# Antibody Fv replacements against a phage terminase small subunit

The target is a phage terminase small subunit from Mycobacteriaceae, possibly a single domain of it.

Target sequence: MKKSPMPPKLGESGRALWRQVAEEFAIDEHERLVLVRACRTLDLIDQLQAVVDREGLIAESSQGSRAHPALTEMRQQQLVLVRLLKTLRLEFGEQQQAKPTTLRSVGA

Starting Fv, numbered sequentially along each chain: VH: QVQLQESGPGLVKPSETLSLTCSVSGASISYYGWIWIRQPAGKGLEWIGRFTPSGRIKYNPSLRSRVTMSVDTSKNQFSLKLTSVTAADTAVYYCARLLSSPRIKYLIDYWGQGTLVTVSS VL: DIQMTQSPATLSASVGDRVSITCRASQSISSYLAWYQQKPGKAPKLLIYKASTLQSGVPSRFSGSGSGSEFTLTISSLQPDDFAIYYCQQAYSSPLTFGQGTKVEIK

Co-folded model of the target and the binder:
Amino acid sequence: MKKSPMPPKLGESGRALWRQVAEEFAIDEHERLVLVRACRTLDLIDQLQAVVDREGLIAESSQGSRAHPALTEMRQQQLVLVRLLKTLRLEFGEQQQAKPTTLRSVGA
Amino acid sequence: QVQLQESGPGLVKPSETLSLTCSVSGASISYYGWIWIRQPAGKGLEWIGRFTPSGRIKYNPSLRSRVTMSVDTSKNQFSLKLTSVTAADTAVYYCARLLSSPRIKYLIDYWGQGTLVTVSS
Amino acid sequence: DIQMTQSPATLSASVGDRVSITCRASQSISSYLAWYQQKPGKAPKLLIYKASTLQSGVPSRFSGSGSGSEFTLTISSLQPDDFAIYYCQQAYSSPLTFGQGTKVEIK
């Protein structure tokens, strides 16, 4: 029984996601590549959250107050993570009756 | 054309150890998950334990303290031991192949014929 | 643990009848539900997986539906060969759990 090696330099959240999927399920190479991206995206979200925790929700500049740039990037990365997890069909179940896309859903 | 066959003693005395082996043909045991399931007479199905595709073993919590599973890849076989048996452990025991993947999660596609194990003095 | 409850426990029907068996999960399992048929003295046989996908070689009179926590196996025109006990199984998480079974009797 073969085990896919964990990619290097994952944070705690990325390692937890990796173990949950790669130790439990048989994954092919395309699924493994998507999983690596999901793990790294999850770690990036944690890093962005730490920046916001340290610096607050509002950033000051010479042009006034605005939402911290890390909040904007975190939102984008959360969307990326959801898409990666849907591609792996993890925790969301199947794409219900997506018949027009089922044959061409690789990378969706 | 995957086939599974259970083998082992059909009669086991109370307090002793039930020991079964599943022989697999038509597929390499190293590439799949494998599971033991039992069925007492006139009752439903109960999962006992499984091998993950990575080679980890997971047990049903209700039986974990008494169950040991192992694999012999050179013989393409996997085995079950259940210790300290009582009459409640009398059942038909099945081995089966368990597919584990992100798309289907957990699917049992091939079953052995089953072997009755009776726990009696 | 995810508990699976089947109903009815016994179902009596005539050849040609449309019959339905219900399976209910104690929590959402999305569409990760399998149906098995077991005839006396035989191992269970997979009929349907992922709630509605028919296993190869299974007659088209069998169909499955449902998602979330409630699922139905339907036999559109009951045949004499369909005498059996039917089990659902949640395929969502470990430990894997089965329904208590539904015995289909032809009468």

All structures and binding outcomes here come from computation, and none has been measured.

## 1. Heavy-chain p.Ser30Phe and p.Tyr106Met

This pair is predicted to impair binding relative to the starting design, which remains the running best. Originally, Ser30 in CDR-H1 makes a backbone hydrogen bond with target Met1, while Tyr106 in CDR-H3 hydrogen-bonds to target Glu24 and lies against Glu24 and Phe25. The mutant cannot be placed reliably, so its contacts are unknown. Methionine lacks tyrosine's ring and hydroxyl, which may matter, but the bulky Phe30 could also be responsible.

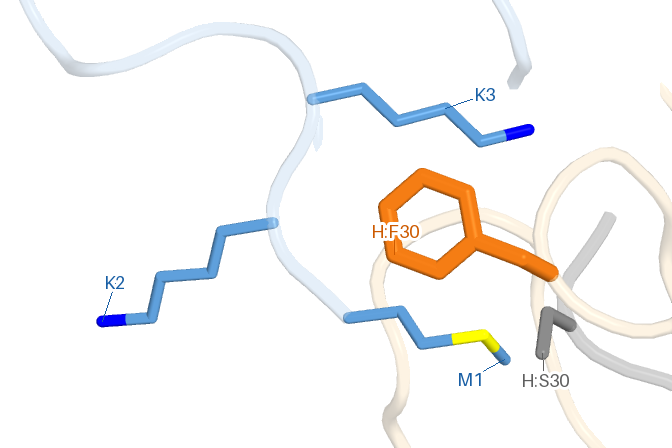
Heavy-chain p.Ser30Phe near target Met1, Lys2 and Lys3, with the old side chain gray, the new one orange and the target blue. Dashes in these pictures mark polar contacts in a single prediction; the description keeps to bonds found in a majority of the models.

## 2. Heavy-chain p.Pro102Arg

The mutant ranks worse and is dropped. Pro102, in CDR-H3, rests against target Phe25, Ile27 and Glu31. With arginine, the model finds no dependable binding arrangement. A long, charged side chain probably suits this largely nonpolar spot poorly, despite the nearby glutamate.

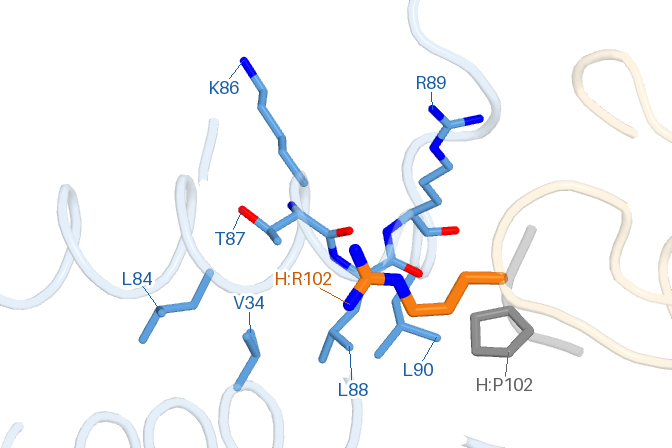
Heavy-chain p.Pro102Arg laid onto the earlier pose, with target residues including Val34, Leu88, Arg89 and Leu90.

## 3. Heavy-chain p.Arg56Ser and light-chain p.Tyr32Arg

Predicted binding is about the same, so neither replacement is kept. In CDR-H2, Ser56 turns a salt bridge with target Glu23 into a hydrogen bond. In CDR-L1, where Tyr32 only grazes target Arg89, Arg32 hydrogen-bonds to that residue's backbone and forms a salt bridge with target Glu91.

The Fv also moves: heavy-chain Ser30 and Trp34 gain contacts with target Lys2 and Met1, respectively, while heavy-chain Ser100 stops resting on target Phe25. The gains and losses may cancel.

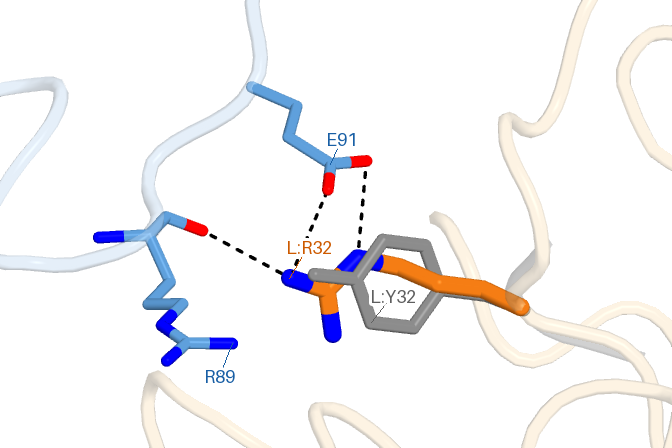
Light-chain p.Tyr32Arg beside target Arg89 and Glu91, with the old binder laid onto the new pose.

## 4. Heavy-chain p.Tyr31Asp

Here the predicted effect is positive, and Asp31 enters the running best. Neither tyrosine nor aspartate at this CDR-H1 position touches the target consistently, so direct contacts do not explain the result. The new interaction is elsewhere, a hydrogen bond from heavy-chain Lys105 to the backbone of target Arg89, and the benefit may be indirect.

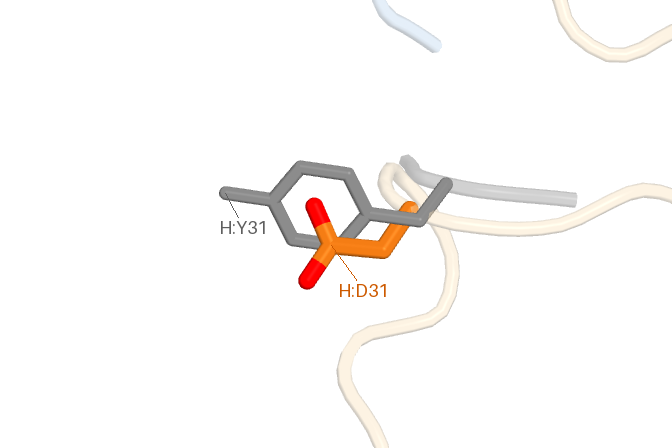
Heavy-chain p.Tyr31Asp, with no target residue close enough to be drawn.

## 5. Light-chain p.Ser31Leu

The ranking hardly moves, and serine stays. Neither side chain at this CDR-L1 position has a lasting contact with the target, so leucine's extra nonpolar surface apparently finds nothing to bury itself against.

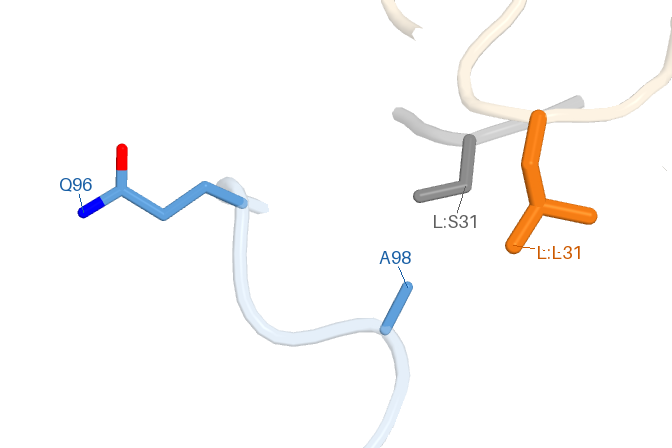
Light-chain p.Ser31Leu with target Gln96 and Ala98.

## 6. Heavy-chain p.Arg50Ser and light-chain p.Tyr92Val

By the model, this mutant is about as likely to bind as the running best, and it is not carried forward. Ser50 in CDR-H2 loses arginine's salt bridge with target Glu24. In CDR-L3, Val92 trades tyrosine's glancing contact with target Glu91 and Phe92 for contact with Glu94.

As the Fv resettles, heavy-chain Arg56 forms a salt bridge with target Glu24 and heavy-chain Thr52 leans on the same glutamate, though heavy-chain Ser100 loses its packing with target Phe25. Neighbours may therefore be covering for Arg50.

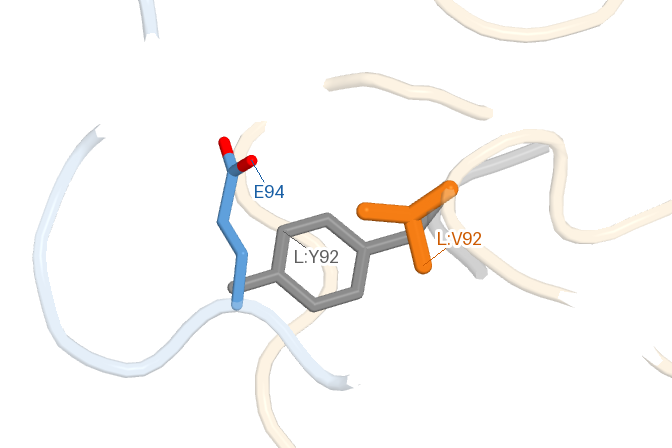
Light-chain p.Tyr92Val beside target Glu94, with the old binder laid onto the new pose.

## 7. Heavy-chain p.Ser30Asn

The predicted effect is neutral, leaving the running best unchanged. Although the binder repositions, Asn30 keeps serine's hydrogen bond with target Met1. That bond joins two backbones, which probably explains why another small polar side chain makes little difference.

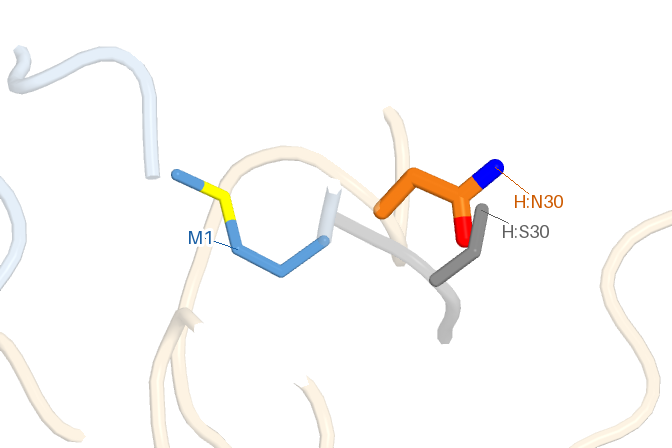
Heavy-chain p.Ser30Asn beside target Met1.

## 8. Heavy-chain p.Pro102Leu

Leucine is predicted to improve binding and joins Asp31 in the running best. It keeps proline's contacts with target Phe25, Ile27 and Glu31 and also reaches Val21, Leu88 and Leu90. These residues outline a mostly hydrophobic pocket, which leucine appears to fill more fully than proline, without the charge that arginine brings.

The binding orientation adjusts too. Heavy-chain Lys105 now lies against target Phe25 and, in the target's C-terminal tail, touches Ser105 and hydrogen-bonds to the backbone of Val106.

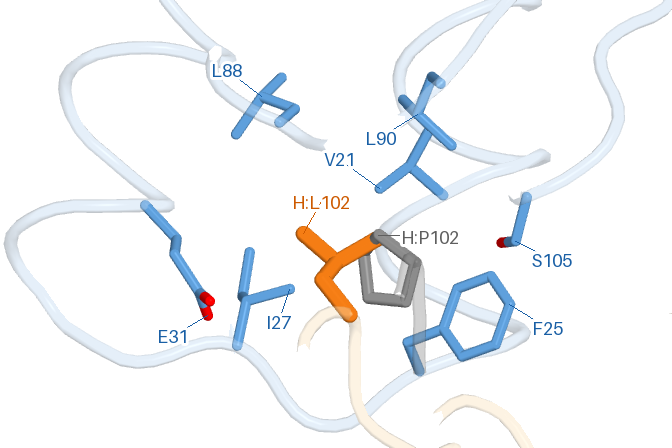
Heavy-chain p.Pro102Leu among target Val21, Phe25, Ile27, Glu31, Leu88 and Leu90.

## 9. Heavy-chain p.Arg103Glu

This charge reversal ranks level with the running best and is set aside. Arg103 in CDR-H3 sits near target Arg89, placing like charges together. Glu103 removes that repulsion, but merely rests against Arg89 without forming a salt bridge. Heavy-chain Lys105 meanwhile lets go of target Ser105 and Val106. Either the effects offset each other or neither matters much.

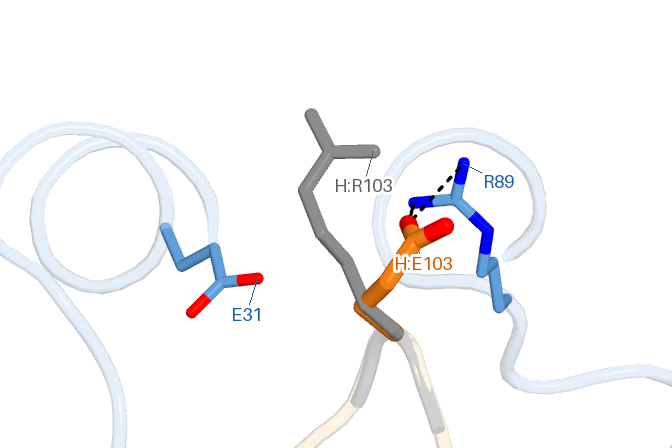
Heavy-chain p.Arg103Glu with target Glu31 and Arg89.

## 10. Heavy-chain p.Asp31Tyr and p.Lys105Leu

The mutant is far less likely to bind, by the model, and is discarded. Asp31 only brushes target Met1, whereas the restored Tyr31 lies against Lys2. In CDR-H3, Leu105 still touches target Phe25 and Ser105 but loses Val106, including the hydrogen bond to its backbone, which leucine's side chain cannot donate. Reversing the earlier gain at position 31 and removing lysine's amino group may both contribute, but this mutant cannot separate them.

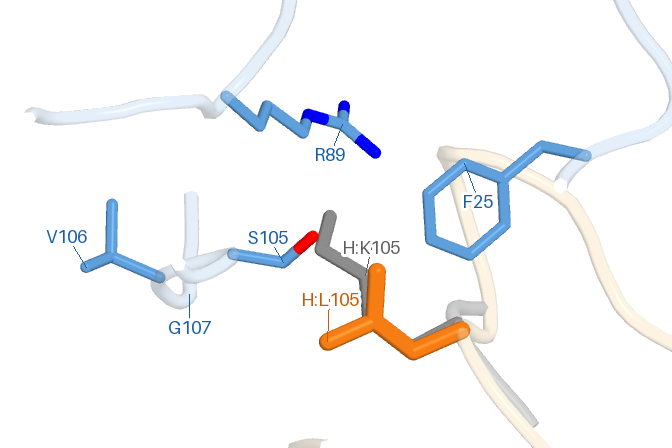
Heavy-chain p.Lys105Leu with target Phe25, Arg89, Ser105, Val106 and Gly107.

## 11. Heavy-chain p.Asp31Trp

Predicted binding is essentially unchanged, so Asp31 is retained. Tryptophan makes fuller contact with target Met1, and the Fv shifts. Heavy-chain Lys105 leaves target Ser105 and Val106 for Arg89, while light-chain Tyr92 settles against target Glu91. Since tryptophan matches aspartate, position 31 does not seem to require a negative charge or a small side chain.

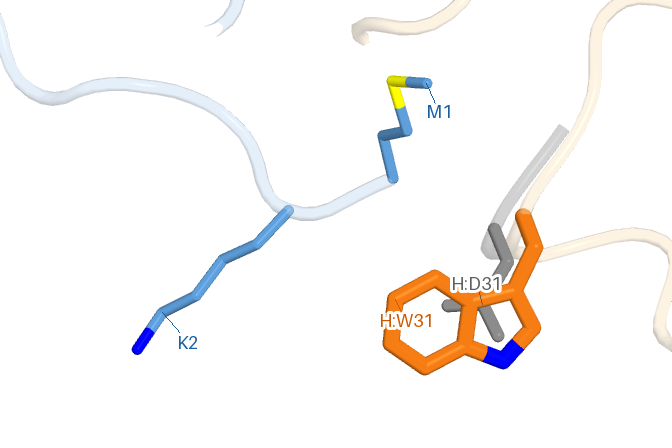
Heavy-chain p.Asp31Trp beside target Met1 and Lys2.

## 12. Heavy-chain p.Tyr32Asn and p.Lys105Leu

Together these have a negative predicted effect, and neither is adopted. Asn32 in CDR-H1 skims target Met1 just as tyrosine does. Leu105 keeps target Phe25 but loses Ser105 and Val106, and light-chain Tyr32 and Tyr92 lose target Gly107 and Val106, respectively.

Both mutants carrying Leu105 rank worse, which casts suspicion on it, although it is never tested alone. Lost tail contacts are an incomplete explanation, since Lys105 gives those up in mutants 9 and 11 at no net cost.

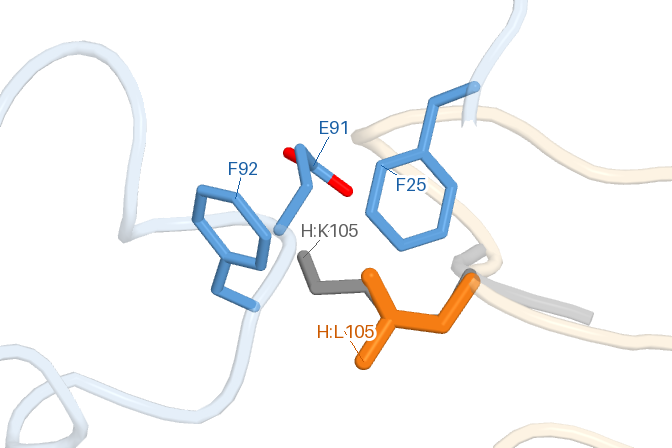
Heavy-chain p.Lys105Leu with target Phe25, Glu91 and Phe92, the old binder laid onto the new pose.

## 13. Heavy-chain p.Ser30Val and p.Ser101Thr

The pair ranks better, and both replacements pass into the running best. Val30 keeps the backbone hydrogen bond with target Met1 and adds one with Lys2. Thr101 in CDR-H3, like serine before it, only lightly touches target Phe25 and Ala26. Heavy-chain Lys105 again releases target Ser105 and Val106.

Both new residues are beta-branched and might steady their loops, with valine favoring the extended backbone that pairs with the target's N-terminus. Neither can be credited alone.

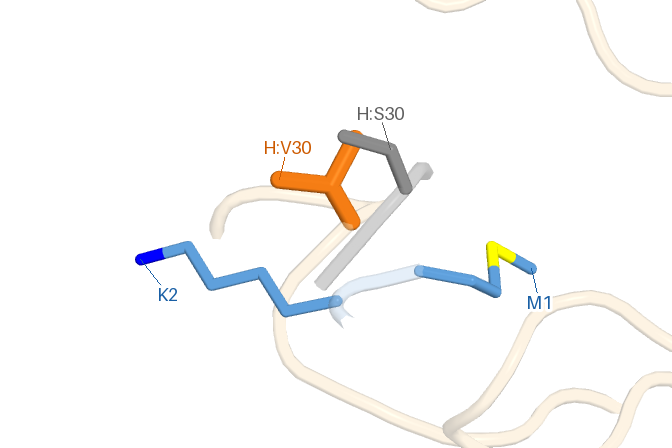
Heavy-chain p.Ser30Val beside target Met1 and Lys2.

## 14. Light-chain p.Tyr92His

The model sees no real change in the likelihood of binding, and Tyr92 stays. Tyrosine has only marginal contact with target Glu91, whereas histidine sits against it and forms a hydrogen bond. Such a bond at the edge of the interface may do little more than replace one with water.

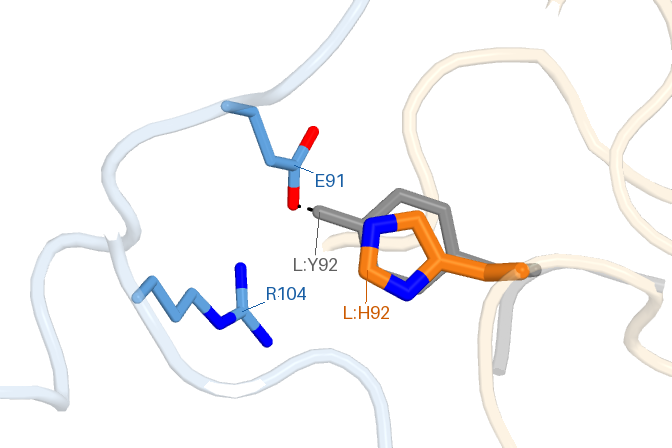
Light-chain p.Tyr92His with target Glu91 and Arg104.

## 15. Heavy-chain p.Ser54Thr and p.Ser100Glu

These replacements are predicted to impair binding, so the running best stands. Thr54 in CDR-H2 preserves serine's contact with target Glu23 and the hydrogen bond to its backbone. Glu100 in CDR-H3 keeps the contact with target Phe25 and the backbone bond with Ala26, but brings a negative charge close to target Glu24.

Heavy-chain Thr52 also loses its hydrogen bond to target Glu23, and heavy-chain Pro53 comes off target Phe25. Charge repulsion is a plausible cause, though threonine's extra methyl could also disturb CDR-H2.

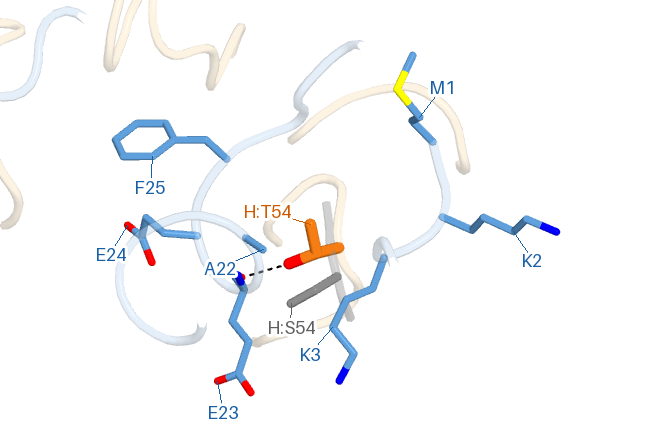
Heavy-chain p.Ser54Thr with target residues including Lys3, Glu23, Glu24 and Phe25.

## What the predictions favor

The best design overall carries heavy-chain p.Ser30Val, p.Tyr31Asp, p.Ser101Thr and p.Pro102Leu. It ranks far better than the start, and its predicted interface is moderately confident.

Final sequence: VH: QVQLQESGPGLVKPSETLSLTCSVSGASIVDYGWIWIRQPAGKGLEWIGRFTPSGRIKYNPSLRSRVTMSVDTSKNQFSLKLTSVTAADTAVYYCARLLSTLRIKYLIDYWGQGTLVTVSS VL: DIQMTQSPATLSASVGDRVSITCRASQSISSYLAWYQQKPGKAPKLLIYKASTLQSGVPSRFSGSGSGSEFTLTISSLQPDDFAIYYCQQAYSSPLTFGQGTKVEIK

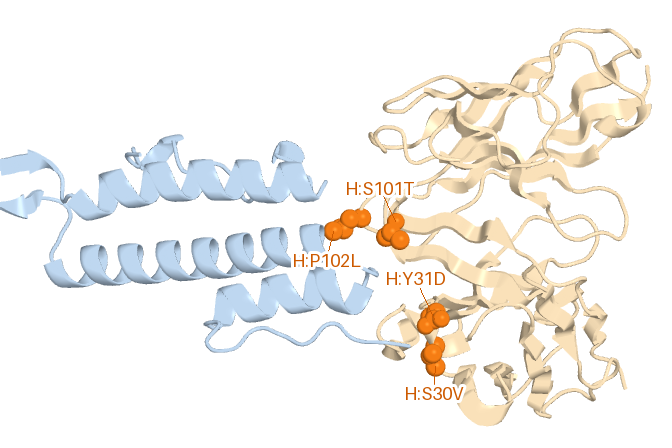
The final complex, with the target pale blue, the binder pale orange and side chains that differ from the start as orange spheres.

The heavy chain carries this interface. The clearest preference is for a nonpolar side chain such as leucine at heavy-chain position 102, filling the pocket lined by target Val21, Phe25, Ile27, Leu88 and Leu90. Heavy-chain Pro53, Ser100, Lys105 and Tyr106 also gather around target Phe25, with Lys105 hydrogen-bonding to the backbone of target Arg89.

The acidic target pair Glu23 and Glu24 is met by positive charges and hydrogen-bond donors: heavy-chain Arg50, Arg56, Thr52, Ser54 and Tyr106. Either arginine can be lost in a paired mutant without a net penalty. The target's N-terminus takes backbone hydrogen bonds from heavy-chain Val30 and Pro53, and heavy-chain Asp31 ends up in a salt bridge with target Lys2, though tryptophan does about as well when tried there.

On the heavy chain, the predictions argue against arginine at 102 and, less firmly because the evidence comes from pairs, against an acid at 100 or the loss of Lys105 or Tyr106. Extra light-chain contacts around target Glu91 bring no predicted gain, so the pocket and the heavy-chain contacts around it deserve priority.